Q: A cysteine flanked by aspartates sits in the site on this target, a Bosea protein containing a glycosyl hydrolase family 30 beta sandwich domain.

The target is: MLTGKGYLNLRDGHKTEVSYQFAADYDGHRAGYLHFDTAAFDDISFCRRLIVDCDDGSSVVVAVLNRGDKHLAVTGRVLALPVITD

The starting nanobody is: EVQLVESGGGVVQPGGSLRLSCAASGFELKIEMMYWYRQAAGIERELIASINFGGRRYYVKSVKGRFTISRDNSENTMYLQMNSLRAEDTGLYYCAKRNYVIDEDNDDDVRVLLYWGQGTLVTVSS

Predicted structure:
Amino acid sequence: MLTGKGYLNLRDGHKTEVSYQFAADYDGHRAGYLHFDTAAFDDISFCRRLIVDCDDGSSVVVAVLNRGDKHLAVTGRVLALPVITD
Amino acid sequence: EVQLVESGGGVVQPGGSLRLSCAASGFELKIEMMYWYRQAAGIERELIASINFGGRRYYVKSVKGRFTISRDNSENTMYLQMNSLRAEDTGLYYCAKRNYVIDEDNDDDVRVLLYWGQGTLVTVSS
Repeated sequence: MLTGKGYLNLRDGHKTEVSYQFAADYDGHRAGYLHFDTAAFDDISFCRRLIVDCDDGSSVVVAVLNRGDKHLAVTGRVLALPVITD
Repeated sequence: EVQLVESGGGVVQPGGSLRLSCAASGFELKIEMMYWYRQAAGIERELIASINFGGRRYYVKSVKGRFTISRDNSENTMYLQMNSLRAEDTGLYYCAKRNYVIDEDNDDDVRVLLYWGQGTLVTVSS
């Protein structure tokens, strides 16, 4: 169980603070919940894949499975750390 | 609208010190994963230090113990304190933040890119 504070990157360029709760990691996959007040956002905000920046230094690209009033149920994969190549 | 402006570079003798600044606008540093890179003539830019929004810091081996990354969230500015400078530290120093690009035409492929500043030149020569 991986838990912590994160920022959900919205497609309009803004971020919102979330509390993430992911099940045990296997092969870079994640599944779990992002806890925040979802009522402030239109349904279209969650139709597409989003990125969660986690306080452990990782980032996860997620797809929203379900929306509740206080959480998103999500599944996704950990993004590789950035590497600079010319 | 995102802008990063480095400053504080200059000419210094070996063993000297410099403090670089990275002034950010168009976003909040306190919620970002931020980086310092450098580029010497004829080689690729290399990561040298990073700091995330949780305060976790990373340094490559060649600068660890000599360089310190920090930030002042009230000034929206990141710093690199460079001590015990060596000739091989000469180069153009850049600050960077992550930017994500999602390619919806290619099965929602996600790429991590960086926004860069203009760089500030550090010259260490005797």

How do they meet?

A: The structures are models, and every verdict on binding is computed from them rather than measured. Numbering runs sequentially along each chain, without an antibody scheme. The binder's CDR1 meets target Tyr7 and Lys15, CDR2 covers target Asp53 through Asp56, and CDR3 reaches target Ile51, Leu79 and nearby arginines.

Q: Binder Gly54 in CDR2 has no stable contact, and Ile102 in CDR3 rests on target Arg11. Would alanine in place of Gly54 and tyrosine in place of Ile102 make the binder better?

A: Probably, yes. Ala54 meets target Asp55, while Tyr102 keeps Arg11 and adds target Ile51. Both plausibly cover more surface, though their contributions cannot be separated. This candidate becomes the parent, the best design so far.

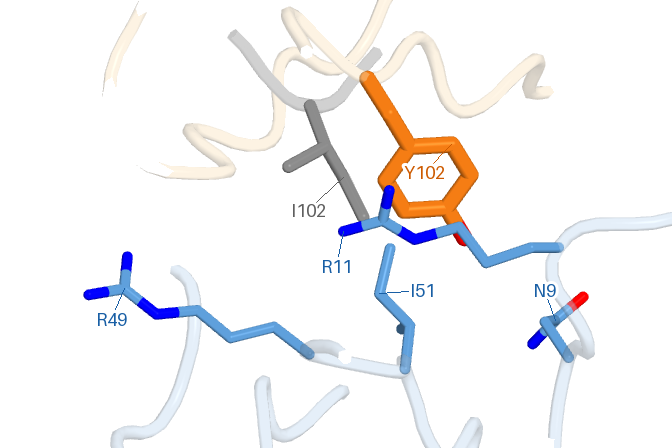
Tyrosine (new, orange) in place of Ile102 (old, gray), with target Asn9, Arg11, Arg49 and Ile51 in blue. Here and below, any dashes link polar atoms that lie close in one sampled model; the text goes by what most predictions agree on, which may be fewer bonds.

Q: Binder Phe53 in CDR2 lies against target Gly6, Tyr7, Asp53, Cys54 and Asp55. How should asparagine in its place rank against the parent?

A: Far below it, by prediction. Asn53 keeps target Tyr7 and hydrogen bonds to the Asp53 backbone, but the remaining packing goes. A small polar group apparently cannot replace a ring spanning neighbouring strands.

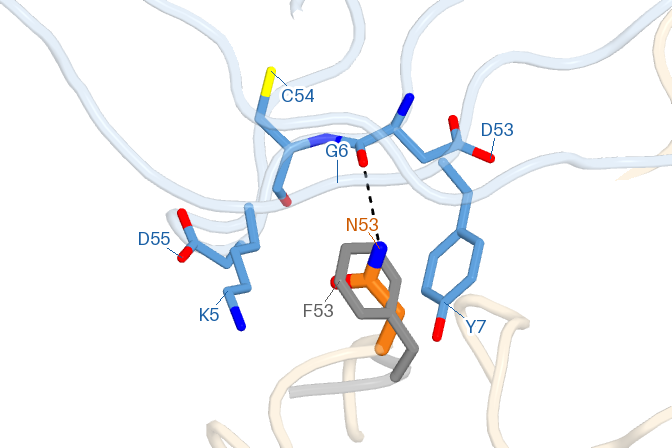
Asparagine in place of Phe53, near target Gly6, Tyr7 and Asp53 through Asp55.

Q: Binder Tyr100 in CDR3 touches target Asn9, Ile51, Asp53 and Leu79, and hydrogen bonds to Asp53 and Ser59. Ala54 touches target Asp55, and Tyr58 has no lasting partner. With isoleucine in place of Tyr100, lysine in place of Ala54 and histidine in place of Tyr58, should we expect improvement?

A: No, expect a decline. Ile100 retains only target Asn9 and Ile51, Lys54 still meets Asp55, and His58 stays unengaged. Losing the tyrosine's ring and hydroxyl is a likely cause, although the other substitutions may contribute.

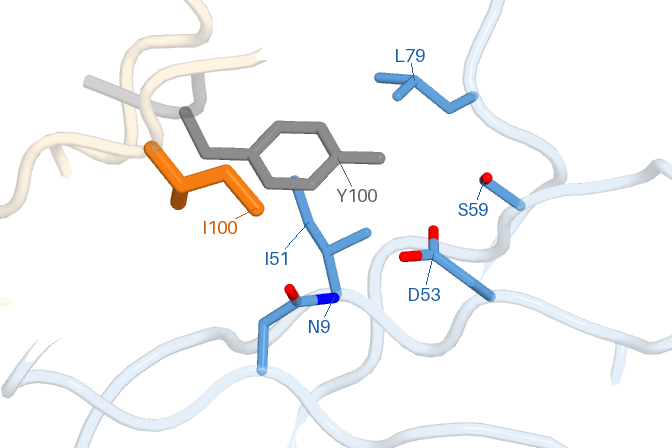
Isoleucine in place of Tyr100, with target Asn9, Ile51, Asp53, Ser59 and Leu79.

Q: Binder Arg98 in CDR3 hydrogen bonds to target Ser59, and Phe53 covers the patch around target Tyr7. What happens to affinity with lysine in place of Arg98 and methionine in place of Phe53?

A: Predicted affinity falls sharply. Lys98 keeps the hydrogen bond, but Met53 reaches only target Asp53 and Cys54, and some CDR3 packing disappears. A flexible chain may cover this patch less well than a flat ring, though the lysine could share the blame.

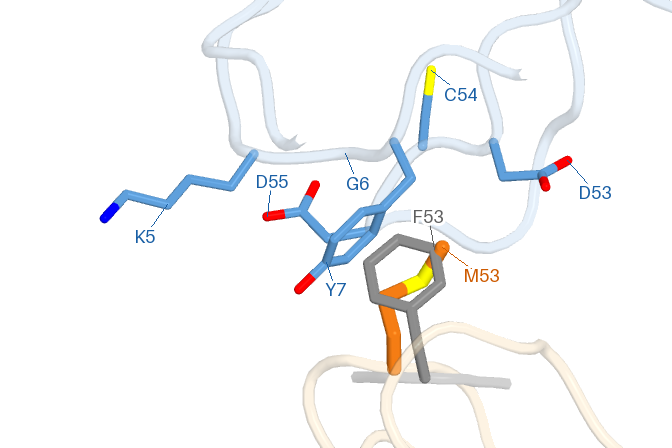
Methionine in place of Phe53, beside target Tyr7, Asp53 and Cys54.

Q: Take leucine in place of that same Phe53, with glycine in place of the unengaged Tyr58. Does that raise, lower or preserve binding?

A: It lowers predicted binding. Leu53 holds target Asp53 through Asp55 but misses Gly6 and Tyr7, while Gly58 grazes target Ile84. Hydrophobicity alone seems insufficient at position 53, though glycine might also loosen the backbone.

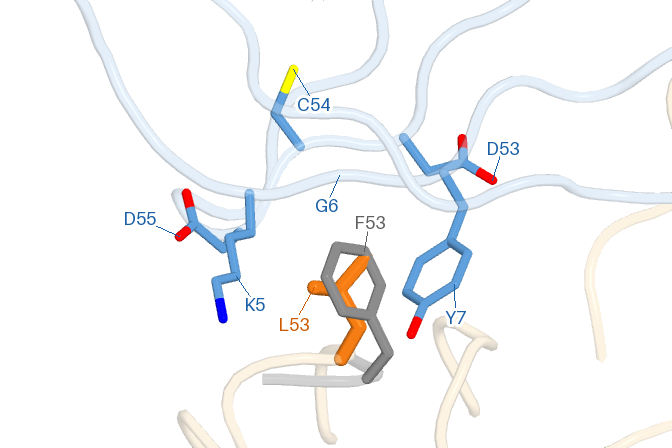
Leucine in place of Phe53, with target Gly6, Tyr7 and Asp53 through Asp55.

Q: Binder Arg56 in CDR2 leans on target Asp56, and Val112 in CDR3 just brushes target Leu79. What do tyrosine in place of Arg56 and isoleucine in place of Val112 do to the complex?

A: They are predicted to weaken it. Tyr56 still meets target Asp56, and Ile112 settles against target Leu79 and Pro82. Removing a positive charge beside an acidic loop may cost more than the added packing returns.

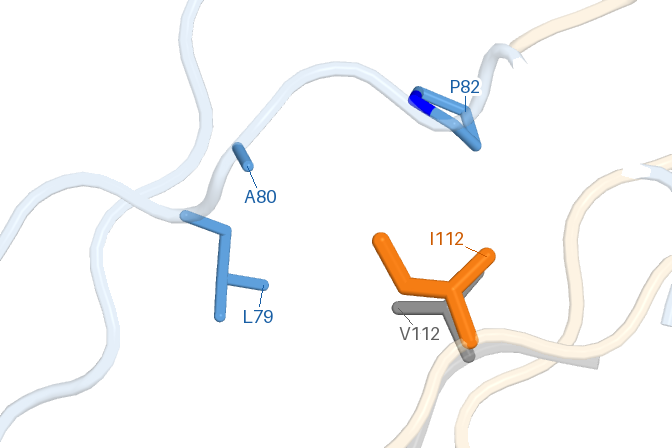
Isoleucine in place of Val112, near target Leu79, Ala80 and Pro82.

Q: Binder Met33 in CDR1 only skims target Asp53 and Gly57. Would glutamine in its place make a better binder?

A: Probably, yes. Gln33 makes no persistent contact, so the contacts do not explain the gain. A polar amide may simply be more comfortable beside this acidic surface. Gln33 joins the parent.

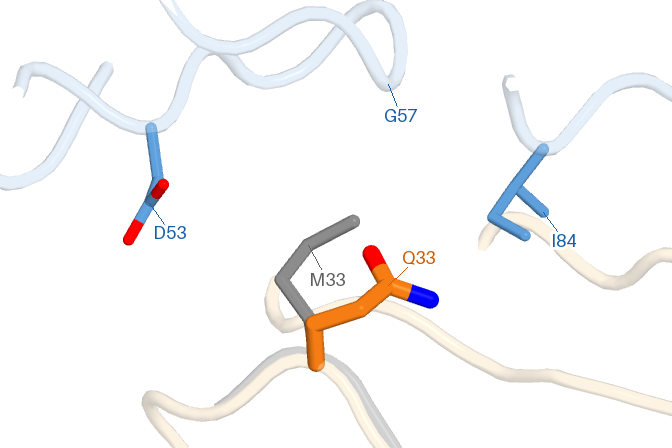
Glutamine in place of Met33, with target Asp53, Gly57 and Ile84.

Q: Binder Phe53 now also reaches target Lys5, while Ala54 meets target Asp55 and Tyr102 meets target Arg11 and Ile51. Where should a candidate rank with tyrosine in place of both Phe53 and Ala54, and tryptophan in place of Tyr102?

A: Far below the parent in the predictions. Tyr53 hydrogen bonds to the target's Asp55 backbone but loses Lys5, Gly6 and Cys54. Tyr54 picks up target Lys5, and Trp102 adds target Arg49, Leu50 and Val61, yet binder Arg56, Tyr100 and Val110 give up existing contacts. The combined bulk may disturb the fit.

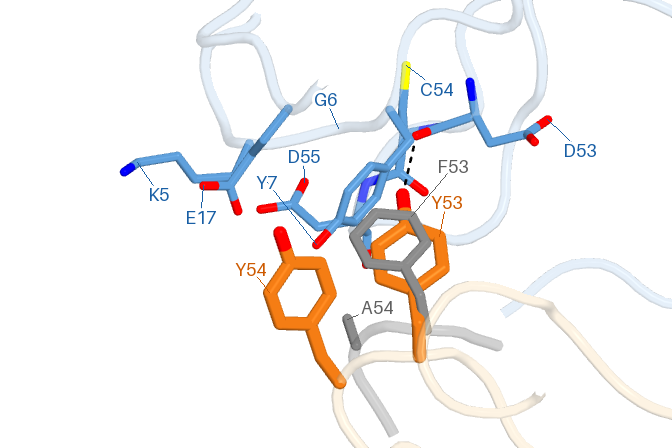
Tyrosines in place of Phe53 and Ala54, near target Lys5, Tyr7 and Asp55.

Q: Binder Arg57 in CDR2 has no regular partner on the target. Should we expect improvement from isoleucine in its place?

A: No, expect no meaningful change. Ile57 is equally unengaged, which probably explains the tolerance. The parent keeps arginine.

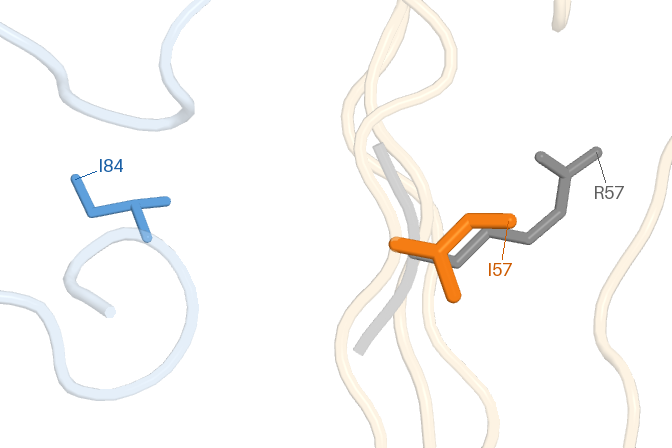
Isoleucine in place of Arg57, with target Ile84.

Q: Binder Arg56 rests on target Asp56 and hydrogen bonds to its backbone. What happens to affinity with lysine in its place?

A: Modelled affinity holds steady. Lys56 reproduces both interactions and keeps the charge, so either basic residue seems to suit this loop. The parent is unchanged.

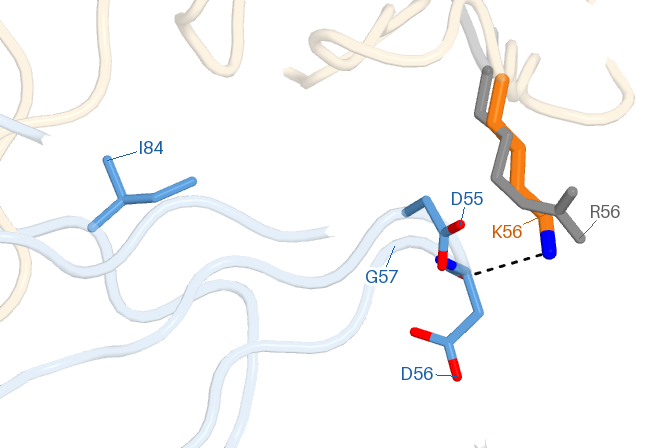
Lysine in place of Arg56, beside target Asp55, Asp56 and Gly57.

Q: Binder Ala54 and Arg56 meet target Asp55 and Asp56 respectively. Do histidine in place of Ala54 and tyrosine in place of Arg56 raise, lower or preserve binding?

A: They lower predicted binding greatly. His54 stays against target Asp55, but Tyr56 loses Asp56, hydrogen bond included, and only grazes Asp55. Lost charge and crowding by the rings are both plausible causes.

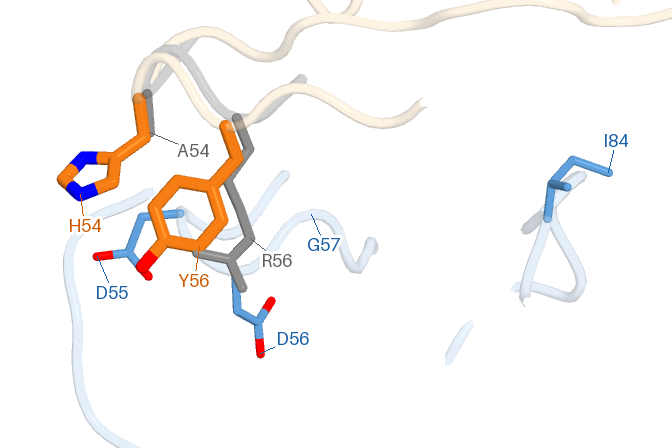
Tyrosine in place of Arg56 and histidine in place of Ala54, near target Asp55 and Asp56.

Q: With Arg56 on target Asp56 and Val112 at the edge of target Leu79, what do lysine in place of Arg56 and isoleucine in place of Val112 do to the strength of the complex?

A: Nothing notable is predicted, and neither is kept. Lys56 preserves the loop contacts, Ile112 meets target Leu79 and Pro82, and binder Asp107 gains a salt bridge to target Arg48. Since lysine alone looks neutral, isoleucine seems neutral too, which points to Tyr56 as the liability in its earlier pairing with Ile112.

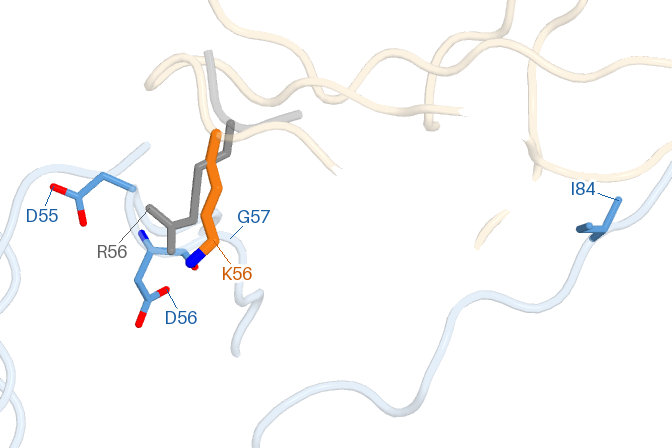
Lysine in place of Arg56, with target Asp55, Asp56, Gly57 and Ile84.

Q: Binder Arg98 now forms a salt bridge with target Asp53 and a hydrogen bond with Ser59. Would tyrosine in its place improve the binder?

A: Probably not; it looks worse. Tyr98 trades those links for packing against target Leu81. Binder Tyr102 gains contacts, but Ile31 loses its backbone hydrogen bond to target Lys15. The large ring may fit too awkwardly to repay what is lost.

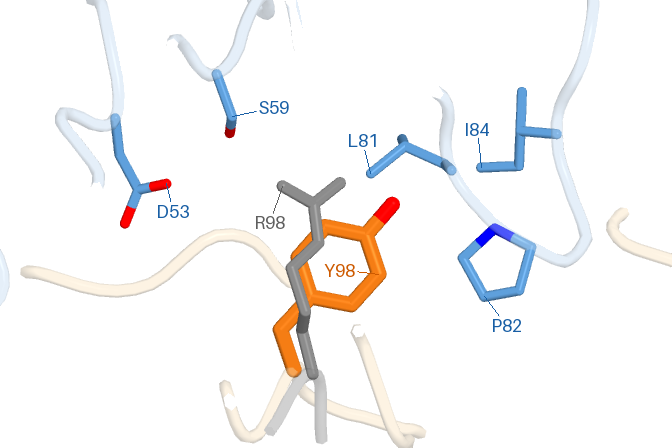
Tyrosine in place of Arg98, near target Asp53, Ser59 and Leu81.

Q: Binder Ile31 in CDR1 touches target Tyr7 and Lys15, and Asn52 in CDR2 skims target Cys54, Asp55 and Gly57. Asp107 in CDR3 pairs with target Arg11, touches Arg48 and bonds to the Arg49 backbone. How should methionine in place of Ile31, glutamate in place of Asn52 and threonine in place of Asp107 rank?

A: Level with the parent, by prediction, so none is adopted. Met31 keeps the same contacts, Glu52 brushes target Gly57, and Thr107 hardly engages the arginines. The Asp107 salt bridge may be dispensable, unless opposing effects cancel.

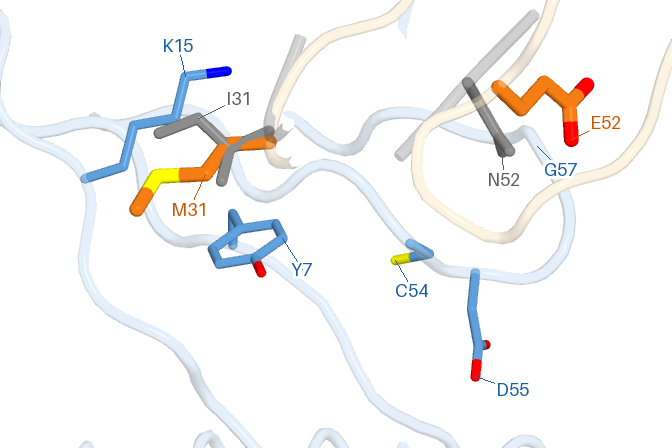
Methionine in place of Ile31 and glutamate in place of Asn52, with target Tyr7, Lys15 and Gly57.

Q: Binder Asn52 has only those glancing contacts, and Tyr58 now lies against target Ile84. Should we expect improvement from threonine in place of Asn52 and arginine in place of Tyr58?

A: Yes, improvement is expected. Thr52 sits against target Gly57, Arg58 keeps Ile84, and the binder shifts position. Binder Tyr35 and Leu47 gain target Pro82 and Val83 respectively, and Gln33 bonds to the target's Cys54 backbone, while Ile31's hydrogen bond and Arg56's packing go. The gain may come from this reseating as a whole. Both substitutions carry forward.

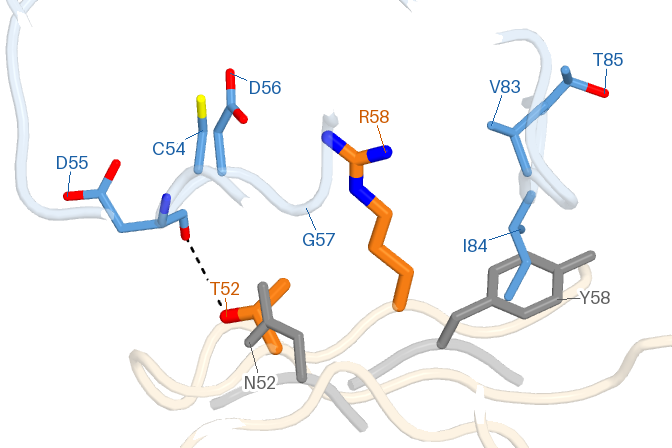
Threonine in place of Asn52 and arginine in place of Tyr58, near target Gly57, Val83 and Ile84.

Q: In this parent, Arg98 pairs with target Asp53, bonds to Gly57 and Ser59, and touches Leu81. Binder Glu28 in CDR1 and Arg57 lack steady partners. What happens to affinity with leucine in place of Arg98, aspartate in place of Glu28 and isoleucine in place of Arg57?

A: Predicted affinity rises, and all three are kept. Leu98 gives up the polar links and nestles against target Leu81 and Pro82. Binder Arg56 regains its packing, Gln33 and Glu104 lose hydrogen bonds, and Asp28 and Ile57 remain unengaged. A compact hydrophobe suiting this nonpolar loop is the likeliest explanation, though leucine is never tested alone.

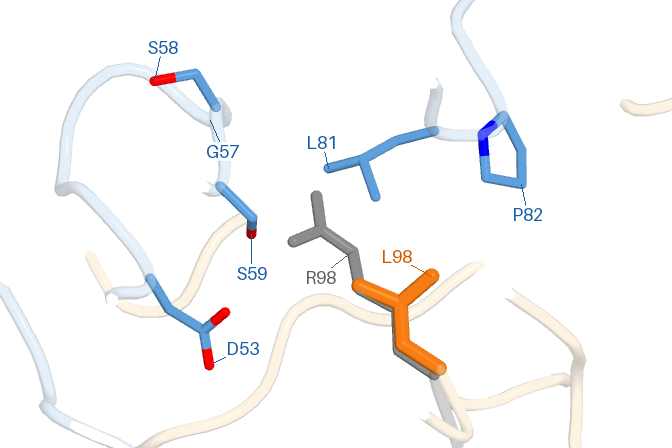
Leucine in place of Arg98, with target Asp53, Ser59, Leu81 and Pro82.

Q: Which design comes out best overall?

A: That candidate, which is predicted to be far better than the start and has a confidently modelled interface. It carries Asp28, Gln33, Thr52, Ala54, Ile57, Arg58, Leu98 and Tyr102.

Its sequence is: EVQLVESGGGVVQPGGSLRLSCAASGFDLKIEQMYWYRQAAGIERELIASITFAGRIRYVKSVKGRFTISRDNSENTMYLQMNSLRAEDTGLYYCAKLNYVYDEDNDDDVRVLLYWGQGTLVTVSS

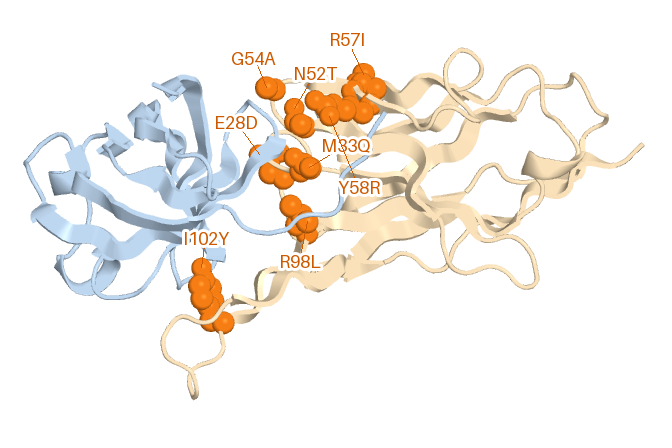
The final complex, with the target pale blue, the binder pale orange and side chains that differ from the start as orange spheres.

Q: What does this target want from a binder?

A: The predictions favor aromatic anchors on its strands: binder Phe53 across target Tyr7 and Asp53 through Asp55, and Tyr100 over target Ile51 and Leu79, hydrogen bonding to Asp53 and Ser59. Binder Tyr102 extends that cover to target Arg11.

Beside the target's acidic loop, they favor a small residue at binder position 54 and arginine or lysine at 56. The target's nonpolar stretch from Leu79 to Ile84 takes packing from binder Tyr35, Leu47, Arg58, Leu98 and nearby aliphatic residues. Binder Glu32, Asp107 and Asp108 supply opposite charges for target Lys15, Arg48 and Arg49.

The predictions argue against replacing Phe53 or putting tyrosine at 56 or 98. Candidates with large residues at 54 or isoleucine at 100 also fare worse, though always alongside other substitutions. Extra contacts seem worth little when they unsettle the anchors.